# Reshaping a nanobody against a PIN domain protein

The surface this nanobody covers is built mostly from helices, with adjoining loops, and mixes hydrophobic side chains with polar and charged ones. It belongs to the target, a PIN domain-containing protein from Bacteroidota. Every complex described here is a computed model, and every binding outcome is a prediction drawn from such models.

Target sequence: MKDREIKVIFDTNVWISFLIGKSLSKLKHLISNGVVKIVTTDQLLLEIKKVSQREKLKKYFPPDSVNDLIDLLESIAVKVEISPTHFVSRDPKDNFLLDLIDYAKADFLVTGDKDLLELNPFKTAQIVTPSTFASVLERY

Starting nanobody: QVQLVESGGGLVRTGGSLRLSCAASGSSNYIFIAKWYRQAPGLQREWIATIGSILFEKYASSVEGRFTGSRENEETVYLYLNNLEPEDTAVYYCEVFPISDDDDYWGQGTQVTVSS

Predicted starting complex, target first:
Amino acid sequence: MKDREIKVIFDTNVWISFLIGKSLSKLKHLISNGVVKIVTTDQLLLEIKKVSQREKLKKYFPPDSVNDLIDLLESIAVKVEISPTHFVSRDPKDNFLLDLIDYAKADFLVTGDKDLLELNPFKTAQIVTPSTFASVLERY
Amino acid sequence: QVQLVESGGGLVRTGGSLRLSCAASGSSNYIFIAKWYRQAPGLQREWIATIGSILFEKYASSVEGRFTGSRENEETVYLYLNNLEPEDTAVYYCEVFPISDDDDYWGQGTQVTVSS
């Protein structure tokens, strides 16, 4: 296999779980070693900000951790502009993730959403749970 | 709505083992992260383990090496308690993400009692 990085889309809840688990440093290592390339879009970044403002979640976030995550993603992720082209899921937030796969030619979409998981595979991507993706990463 | 149920507690002898379960019920709920806590009588609830979905497991020093988390599936996480000691006697709770806007994200817990 050539030394091609894996293009990965993490949904909002995956990002929030990295913040709650204080596990971003391990992800940064995979990015710096060229194993993983993060793909995102403005719509996803906005959703991360909105979800992180929920009162029940604020207690889990170290000071400024949400802003630090957004700054990280603005600096290191491939940010892709998308247009609505897929209407497979009834939830509009789900459709933009499918558009992002297609526009970015992503290798993985990591999600817990059963509606998205049932579409696996989609275009260039496997749509997998975080647990399955963790198993993929163990081979690196 | 997510309903959270801890189970698997019981009475065991010193040195024994138990498997605790944290199950989320309700539609379309993936446990991205589970935090385990315990509360002995008269004491504050203490964090003991965090079981993540990607690249993360963490344990309090009091239980590291003896307790191991694992994921059964999308909606269930286990905590294996090995080499139990009387000081491990407590009610064990889990807390999960995503967190519902519901007021009941702490379950009733599951009692672990370790006898001499």

Numbering runs sequentially along each chain, with no antibody scheme. All replacements are in the binder, whose three binding loops are CDR1, CDR2 and CDR3. Each round modifies the current lead, initially the starting nanobody, and is compared with it.

## Round 1

What happens with Leu55Tyr + Phe97Lys + Asp103Thr?

The modelled interface deteriorates sharply, and no reliable pose emerges. In the current lead, Leu55 of CDR2 rests against the target's Lys26, Leu30 and Leu137, while Phe97 of CDR3 lies against Asn13, Ile16, Ile20 and Leu57. Binder Asp103 only grazes the target. Placing a charged lysine on such a hydrophobic patch is a plausible cost, although the replacements cannot be judged separately.

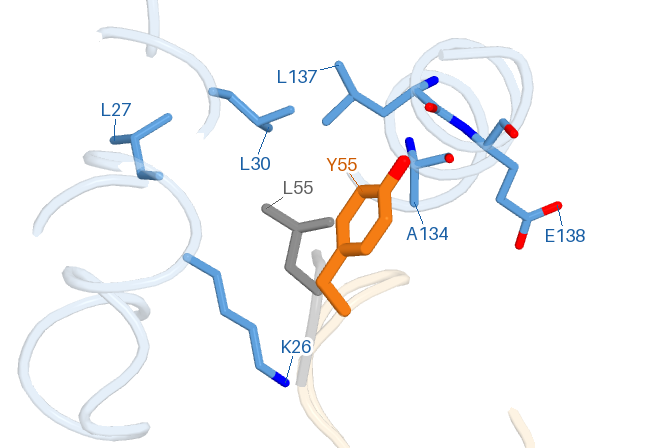
Leu55Tyr is laid onto the earlier pose near target Lys26, Leu30 and Leu137, with the old side chain gray, the new one orange and target residues blue. Here and below, any dashes link polar atoms that lie close in one sampled model; a bond that most other predictions lack is treated as absent in the text.

## Round 2

How does Ser28His + Phe32Tyr + Ser100Gly fare?

It outperforms the starting nanobody by a wide margin in silico and becomes the current lead. In CDR1, Tyr32 keeps the phenylalanine's packing against target Asn13, Val14 and Pro130, and adds hydrogen bonds to Asp11 and the Gly112 backbone. Binder position 28 still only brushes target Lys114, and Gly100 retains a backbone hydrogen bond to target Lys56. The new hydroxyl, which suits these polar partners, is the likeliest contributor but is not tested alone.

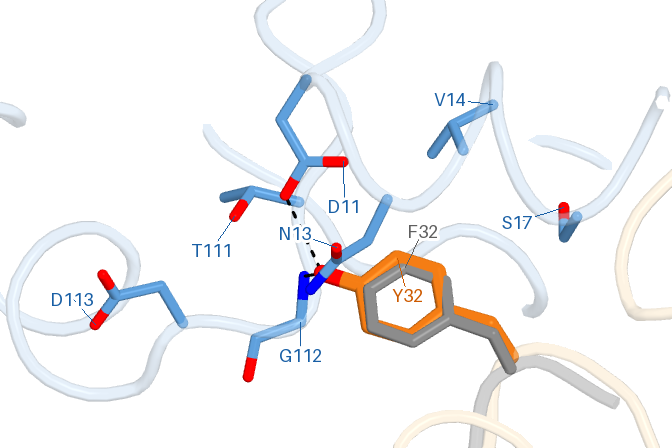
Phe32Tyr is shown among target Asp11, Asn13, Val14 and Gly112.

## Round 3

What follows from Tyr32Phe + Ile54Phe + Leu55Phe?

The variant underperforms badly in silico. The pose shifts, and binder Phe32 holds no steady contact. In CDR2, Phe54 keeps target Phe18 and Pro130 but trades Phe10 for Val14, while Phe55 leaves Leu137 and merely skims Ser23 and Lys26. Both the missing hydroxyl and the bulkier CDR2 could unseat the binder.

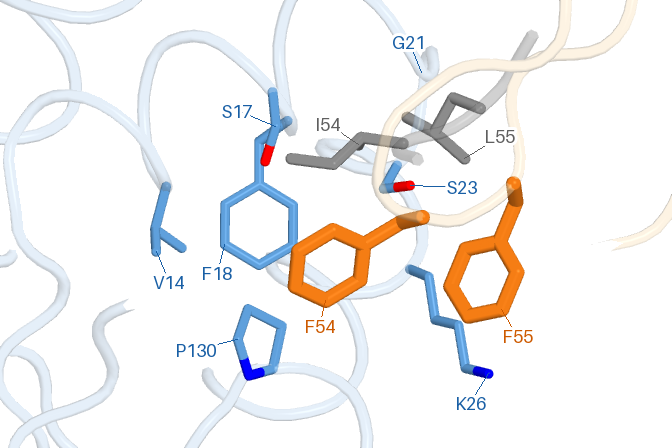
Ile54Phe and Leu55Phe appear near target Val14, Phe18, Lys26 and Pro130, with the old binder laid onto the new pose.

## Round 4

Where does His28Ser + Ile31Ala, both in CDR1, leave the design?

Far behind: the modelled interface deteriorates markedly. Binder Ser28 actually gains a backbone hydrogen bond with target Lys114, and position 31 has no steady contact either way, so direct contacts do not explain the result. Nearby, binder Tyr30 loses target Pro130 and Ser131, and Tyr32 stops packing against Asp11. The replaced residues may help shape the loop.

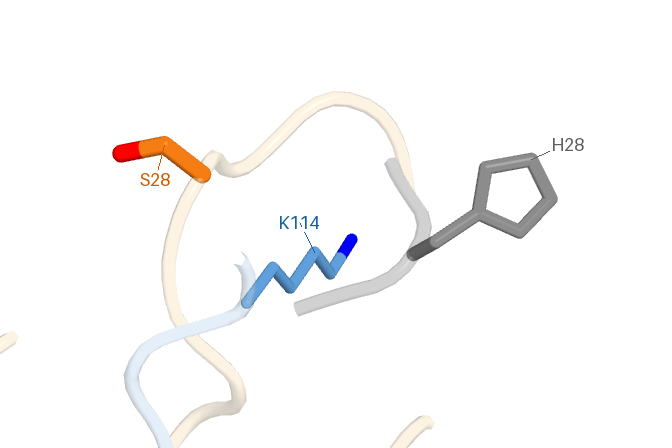
His28Ser is shown beside target Lys114, with the old binder laid onto the new pose.

## Round 5

What does Glu95Trp + Asp102Glu do in CDR3?

The modelled interface improves, and both replacements enter the current lead. Binder Glu95 had a salt bridge with target Lys59 and a hydrogen bond to Tyr60. Trp95 gives these up and packs against Ile20 and Tyr60, suggesting that a broad ring suits this hydrophobic surface. Binder Glu102 gains a backbone hydrogen bond to target Lys56, while Tyr30 moves from Pro130 and Ser131 toward Lys114 and Leu117, so the credit may be shared.

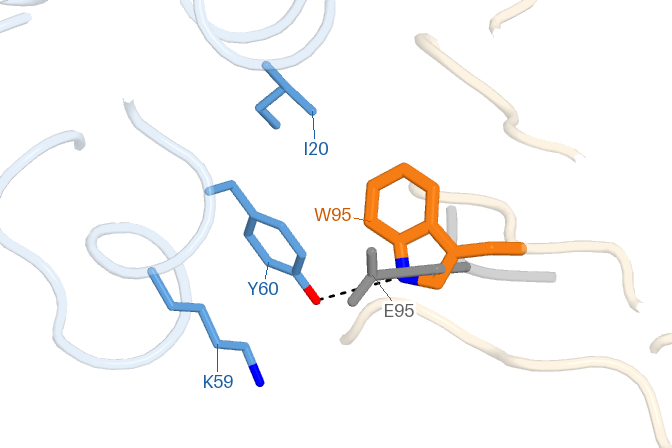
Glu95Trp is shown with target Ile20, Lys59 and Tyr60.

## Round 6

How does Ile99Leu + Glu102Trp, also in CDR3, compare?

This pair underperforms the current lead in silico. Binder Ile99 had packed against target Asn13, Ile16 and Ser17, whereas Leu99 meets Asp113. Trp102 finds target Thr12, Asn13, Val51 and Arg54, but binder Ser27 and Tyr30 lose their hold on Lys114. The new packing apparently does not repay the disturbance elsewhere.

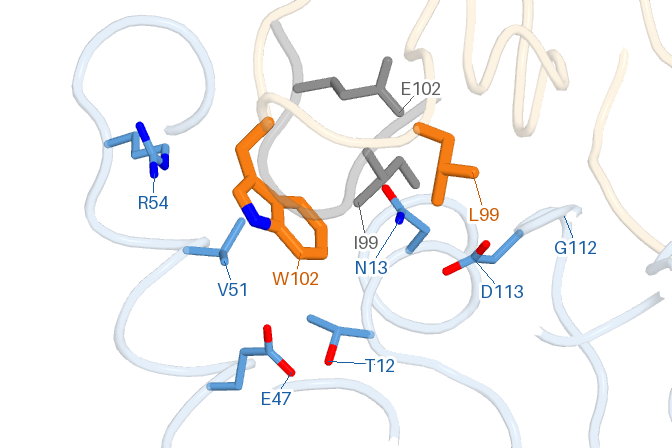
Glu102Trp and Ile99Leu appear near target Thr12, Val51, Arg54 and Asp113, with the old binder laid onto the new pose.

## Round 7

What comes of Ile33Asn + Phe97Leu + Asp101Pro?

The modelled interface deteriorates severely. In CDR1, Asn33 stays against target Ile20 and adds a hydrogen bond to the Ser17 backbone. In CDR3, the smaller Leu97 keeps target Leu57 and Tyr60 but loses Ile20, and Pro101 forfeits the aspartate's salt bridge with Arg54. Poorer hydrophobic cover of Ile20 may contribute, as may proline's constraint on the loop.

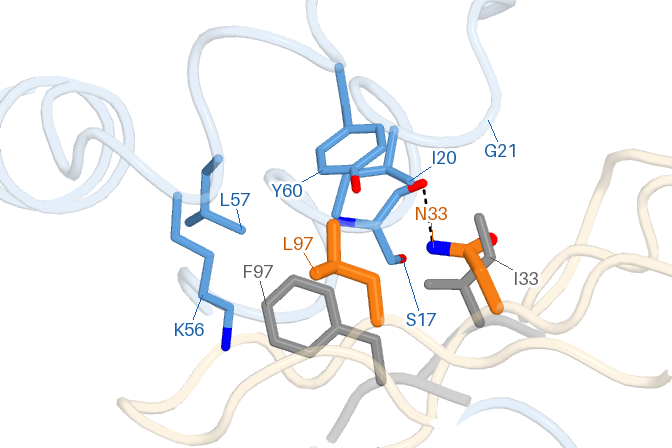
Phe97Leu and Ile33Asn are shown with target Ser17, Ile20, Leu57 and Tyr60.

## Round 8

How does the model treat His28Ile + Leu55Gly + Phe56Asp?

The variant underperforms heavily in silico, with no dependable pose. Binder His28 had made only glancing contacts, but in CDR2 Leu55 had covered target Leu30 and Leu137, and Phe56 had lain along Gly21, Ser23 and Lys26. Exchanging that ring for a short, charged side chain probably sacrifices useful packing, and glycine may loosen the loop.

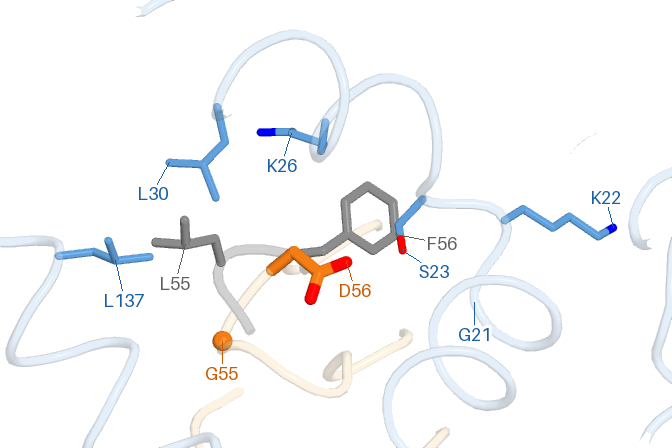
Phe56Asp and Leu55Gly are laid onto the earlier pose near target Gly21, Ser23, Lys26, Leu30 and Leu137.

## Round 9

What is the effect of Tyr32Phe + Ser53Thr?

A large deterioration of the modelled interface follows. As in round 3, binder Phe32 has no steady contact, so the hydrogen bonds to target Asp11 and Gly112 disappear. In CDR2, Thr53 packs against target Ser17 but loses the serine's hydrogen bond to it and its contact with Pro130. The repeated pattern at position 32 suggests that the hydroxyl holds the ring in place.

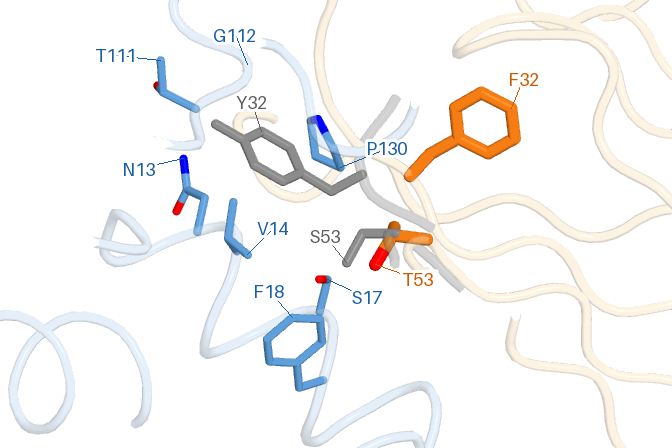
Tyr32Phe and Ser53Thr are shown among target Asn13, Val14, Ser17, Gly112 and Pro130.

## Round 10

What about Tyr32Leu + Ser53Asn + Gly100Asn?

In silico it underperforms greatly, and its placement on the target is uncertain. Binder Leu32 has neither ring nor hydroxyl to offer the site around target Asp11. Asn53 needs more room near target Pro130, and Asn100 restricts a stretch of CDR3 whose backbone had bonded to Asn13 and Arg54. Any of these could matter.

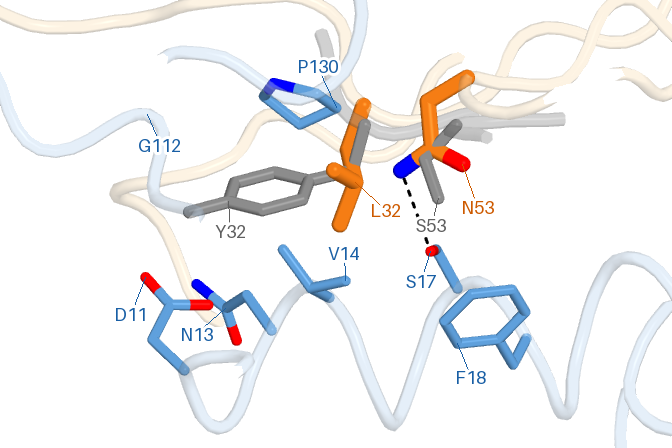
Tyr32Leu and Ser53Asn appear near target Asp11, Val14, Ser17 and Pro130.

## Round 11

How does Tyr30Phe + Tyr32His + Phe56Glu perform?

The modelled interface deteriorates steeply. Binder Phe30 keeps target Gly112 and Thr129 but loses Lys114 and Leu117. His32 touches target Asn13 and Ser17 without reaching Asp11, so a shorter polar ring seems a poor substitute for tyrosine. Binder Glu56 leaves target Gly21 and gains a hydrogen bond to Ser25, which does not rescue the combination.

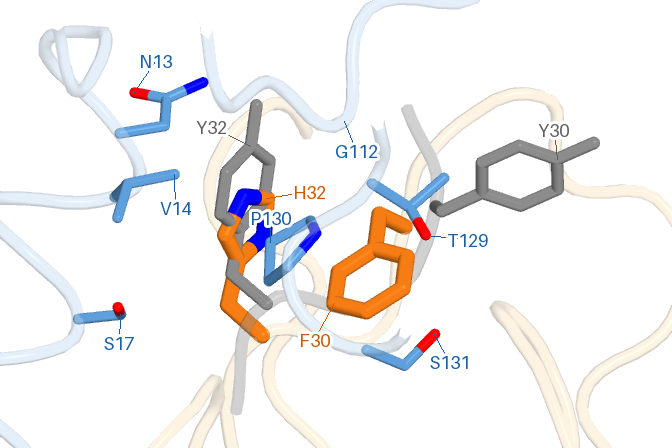
Tyr32His and Tyr30Phe are shown with target Asn13, Ser17, Gly112 and Thr129.

## Round 12

What results from Tyr30Asn + Ile54Phe?

The pair strongly underperforms in silico. Binder Asn30 preserves the backbone hydrogen bond with target Gly112 but no longer covers Lys114, Leu117 or Thr129. Phe54, though larger than isoleucine, loses target Phe10 and Phe133, which suggests that this hydrophobic hollow fits a branched side chain better than a flat ring. The binder's unchanged Tyr32 also loses target Asp11.

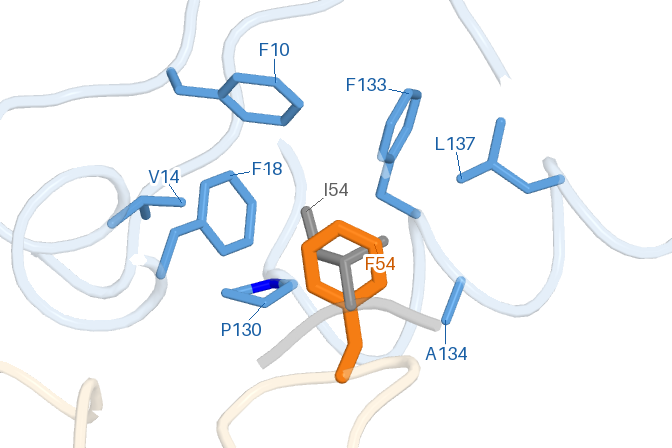
Ile54Phe is shown among target Phe10, Phe18, Pro130, Phe133 and Ala134.

## Round 13

How does Ser27Ile + Phe97Leu + Ile99Leu turn out?

The modelled interface deteriorates drastically, leaving no trustworthy pose. Binder Ser27, in CDR1, had made a backbone hydrogen bond to target Lys114, while Phe97 and Ile99 together covered Ile16, Ser17, Ile20 and Leu57. Both leucines also featured in earlier losses, hinting that shape matters here as well as hydrophobicity.

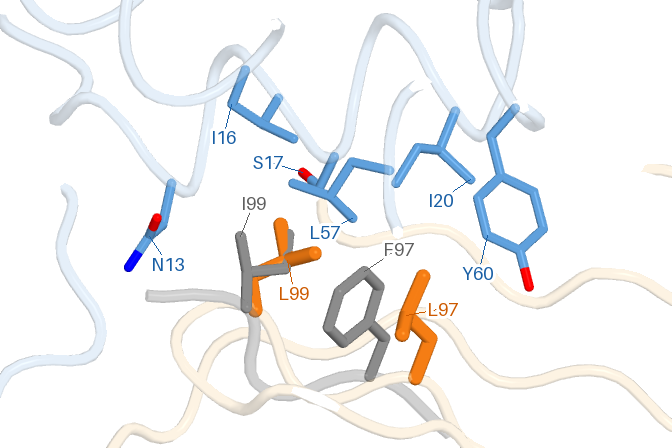
Ile99Leu and Phe97Leu appear beside target Ile16, Ser17, Ile20 and Leu57.

## Round 14

What changes with Pro98Met + Gly100Ser in CDR3?

The design underperforms by a long way in silico. Binder Pro98 had only brushed target Asn13, while the Gly100 backbone bonded to Asn13 and Arg54. Neither new residue keeps a steady contact, and binder Ser27 and Tyr30 lose target Lys114. Proline's rigidity and glycine's freedom may together set the loop's shape.

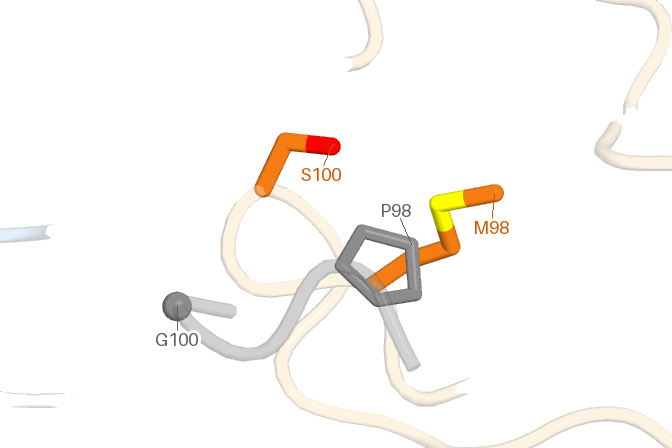
Gly100Ser and Pro98Met are shown with the old binder laid onto the new pose and no target residue near enough to draw.

## Round 15

What does Asn29Arg + Ile99Tyr bring?

It brings a major deterioration in the modelled interface. In CDR1, Arg29 replaces a lightly touching asparagine and puts a positive charge near target Lys114, where repulsion is likely. Binder Tyr99 leaves target Ile16 and Ser17 and hydrogen bonds to Asp11, the current lead's partner for Tyr32. Binder Ser27 and Tyr30 again lose Lys114.

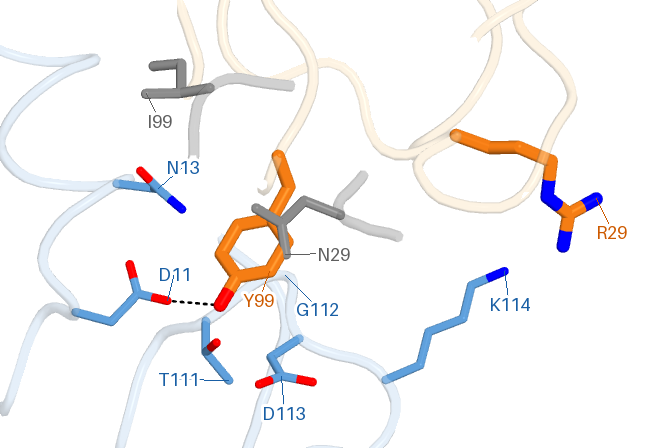
Ile99Tyr and Asn29Arg appear near target Asp11, Asn13, Asp113 and Lys114, with the old binder laid onto the new pose.

## Round 16

How does Ser53Ala + Leu55Ala + Glu102Asp measure up?

It outperforms the current lead in silico and takes its place. Binder Ala53 gives up the hydrogen bond to target Ser17 and packs against Phe18 and Pro130. Ala55 leaves target Leu30 and Leu137, barely reaching Ala134, while binder Phe56 gains Phe18 and Leu27. Smaller neighbours may let that ring settle closer.

Binder Asp102, the starting residue restored, only grazes target Lys56, and Asp101 loses its salt bridge with Arg54. Neither Glu102 nor that bridge therefore seems essential.

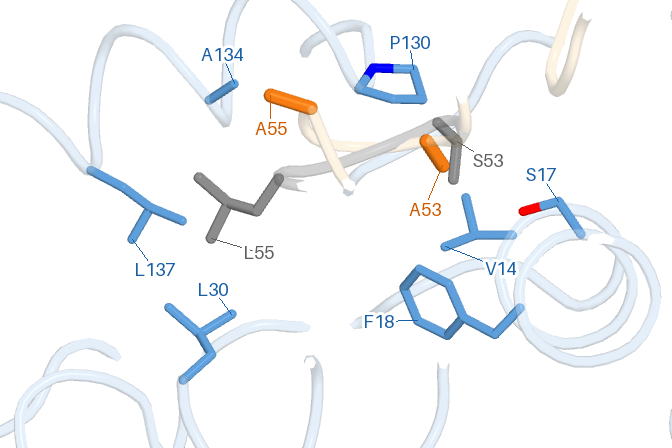
Ser53Ala and Leu55Ala are shown with target Ser17, Phe18, Leu30, Pro130 and Ala134.

## Round 17

What happens with Lys35Pro + Ala53Lys + Pro98Thr?

The variant underperforms substantially in silico, and no convincing pose is found. Binder Lys53 brings a long, charged chain to where alanine sat against target Phe18 and Pro130. Lys35 in CDR1 and Pro98 in CDR3 had scarcely touched the target, so removing one proline and adding another may act through backbone shape.

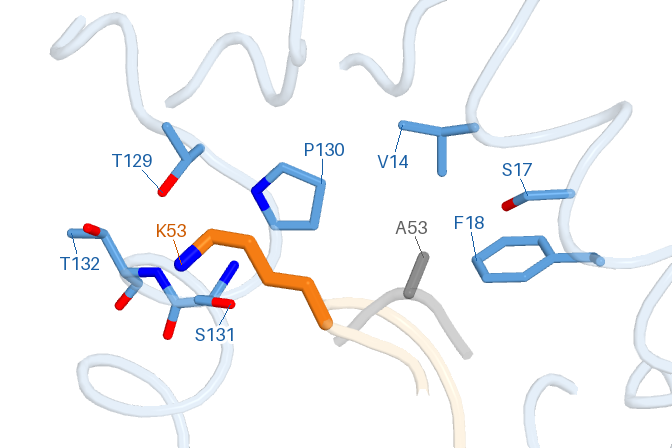
Ala53Lys is laid onto the earlier pose near target Phe18, Thr129, Pro130 and Ser131.

## The resulting design

The best design overall comes from round 16. It carries Ser28His + Phe32Tyr + Ser53Ala + Leu55Ala + Glu95Trp + Ser100Gly and far outperforms the start in silico, with a confidently predicted interface.

Final nanobody: QVQLVESGGGLVRTGGSLRLSCAASGSHNYIYIAKWYRQAPGLQREWIATIGAIAFEKYASSVEGRFTGSRENEETVYLYLNNLEPEDTAVYYCWVFPIGDDDDYWGQGTQVTVSS

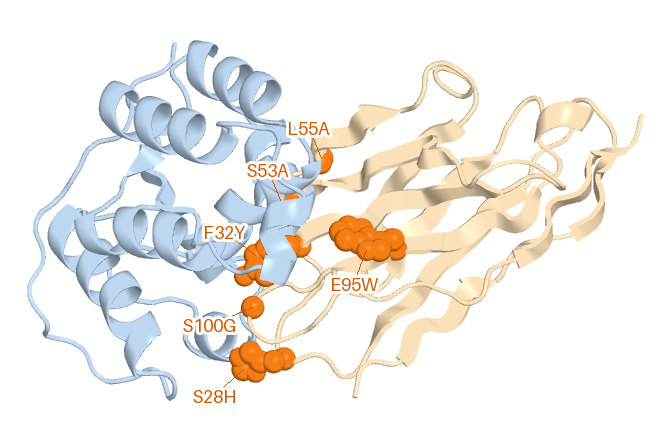
The final complex shows the target in pale blue, the binder in pale orange and side chains that differ from the start as orange spheres.

## What the target wants

Because replacements always came in groups, these preferences are inferences. In CDR1, the predictions favor tyrosine at position 32, packing against target Asn13 and Val14 and hydrogen bonding to Asp11, Thr111 and the backbone of Gly112 and Asp113. They also favor keeping Tyr30 across target Lys114, Leu117 and Thr129.

In CDR2, they favor small residues at 53 and 55, with branched Ile54 and aromatic Phe56 covering the hydrophobic patch around target Phe18. Binder Ile33, Trp95, Phe97 and Ile99 supply nonpolar packing around target Ile16, Ile20, Leu57 and Tyr60, while Pro98 and Gly100 probably shape CDR3. At the edges, binder Asp103 pairs with target Lys56, and framework Glu74 hydrogen bonds to Thr129 and Ser131.

The predictions disfavor losing the Tyr32 hydroxyl, enlarging positions 53 to 55, charging positions 56 or 97, swapping Phe97 or Ile99 for leucine, and placing positive charge beside target Lys114.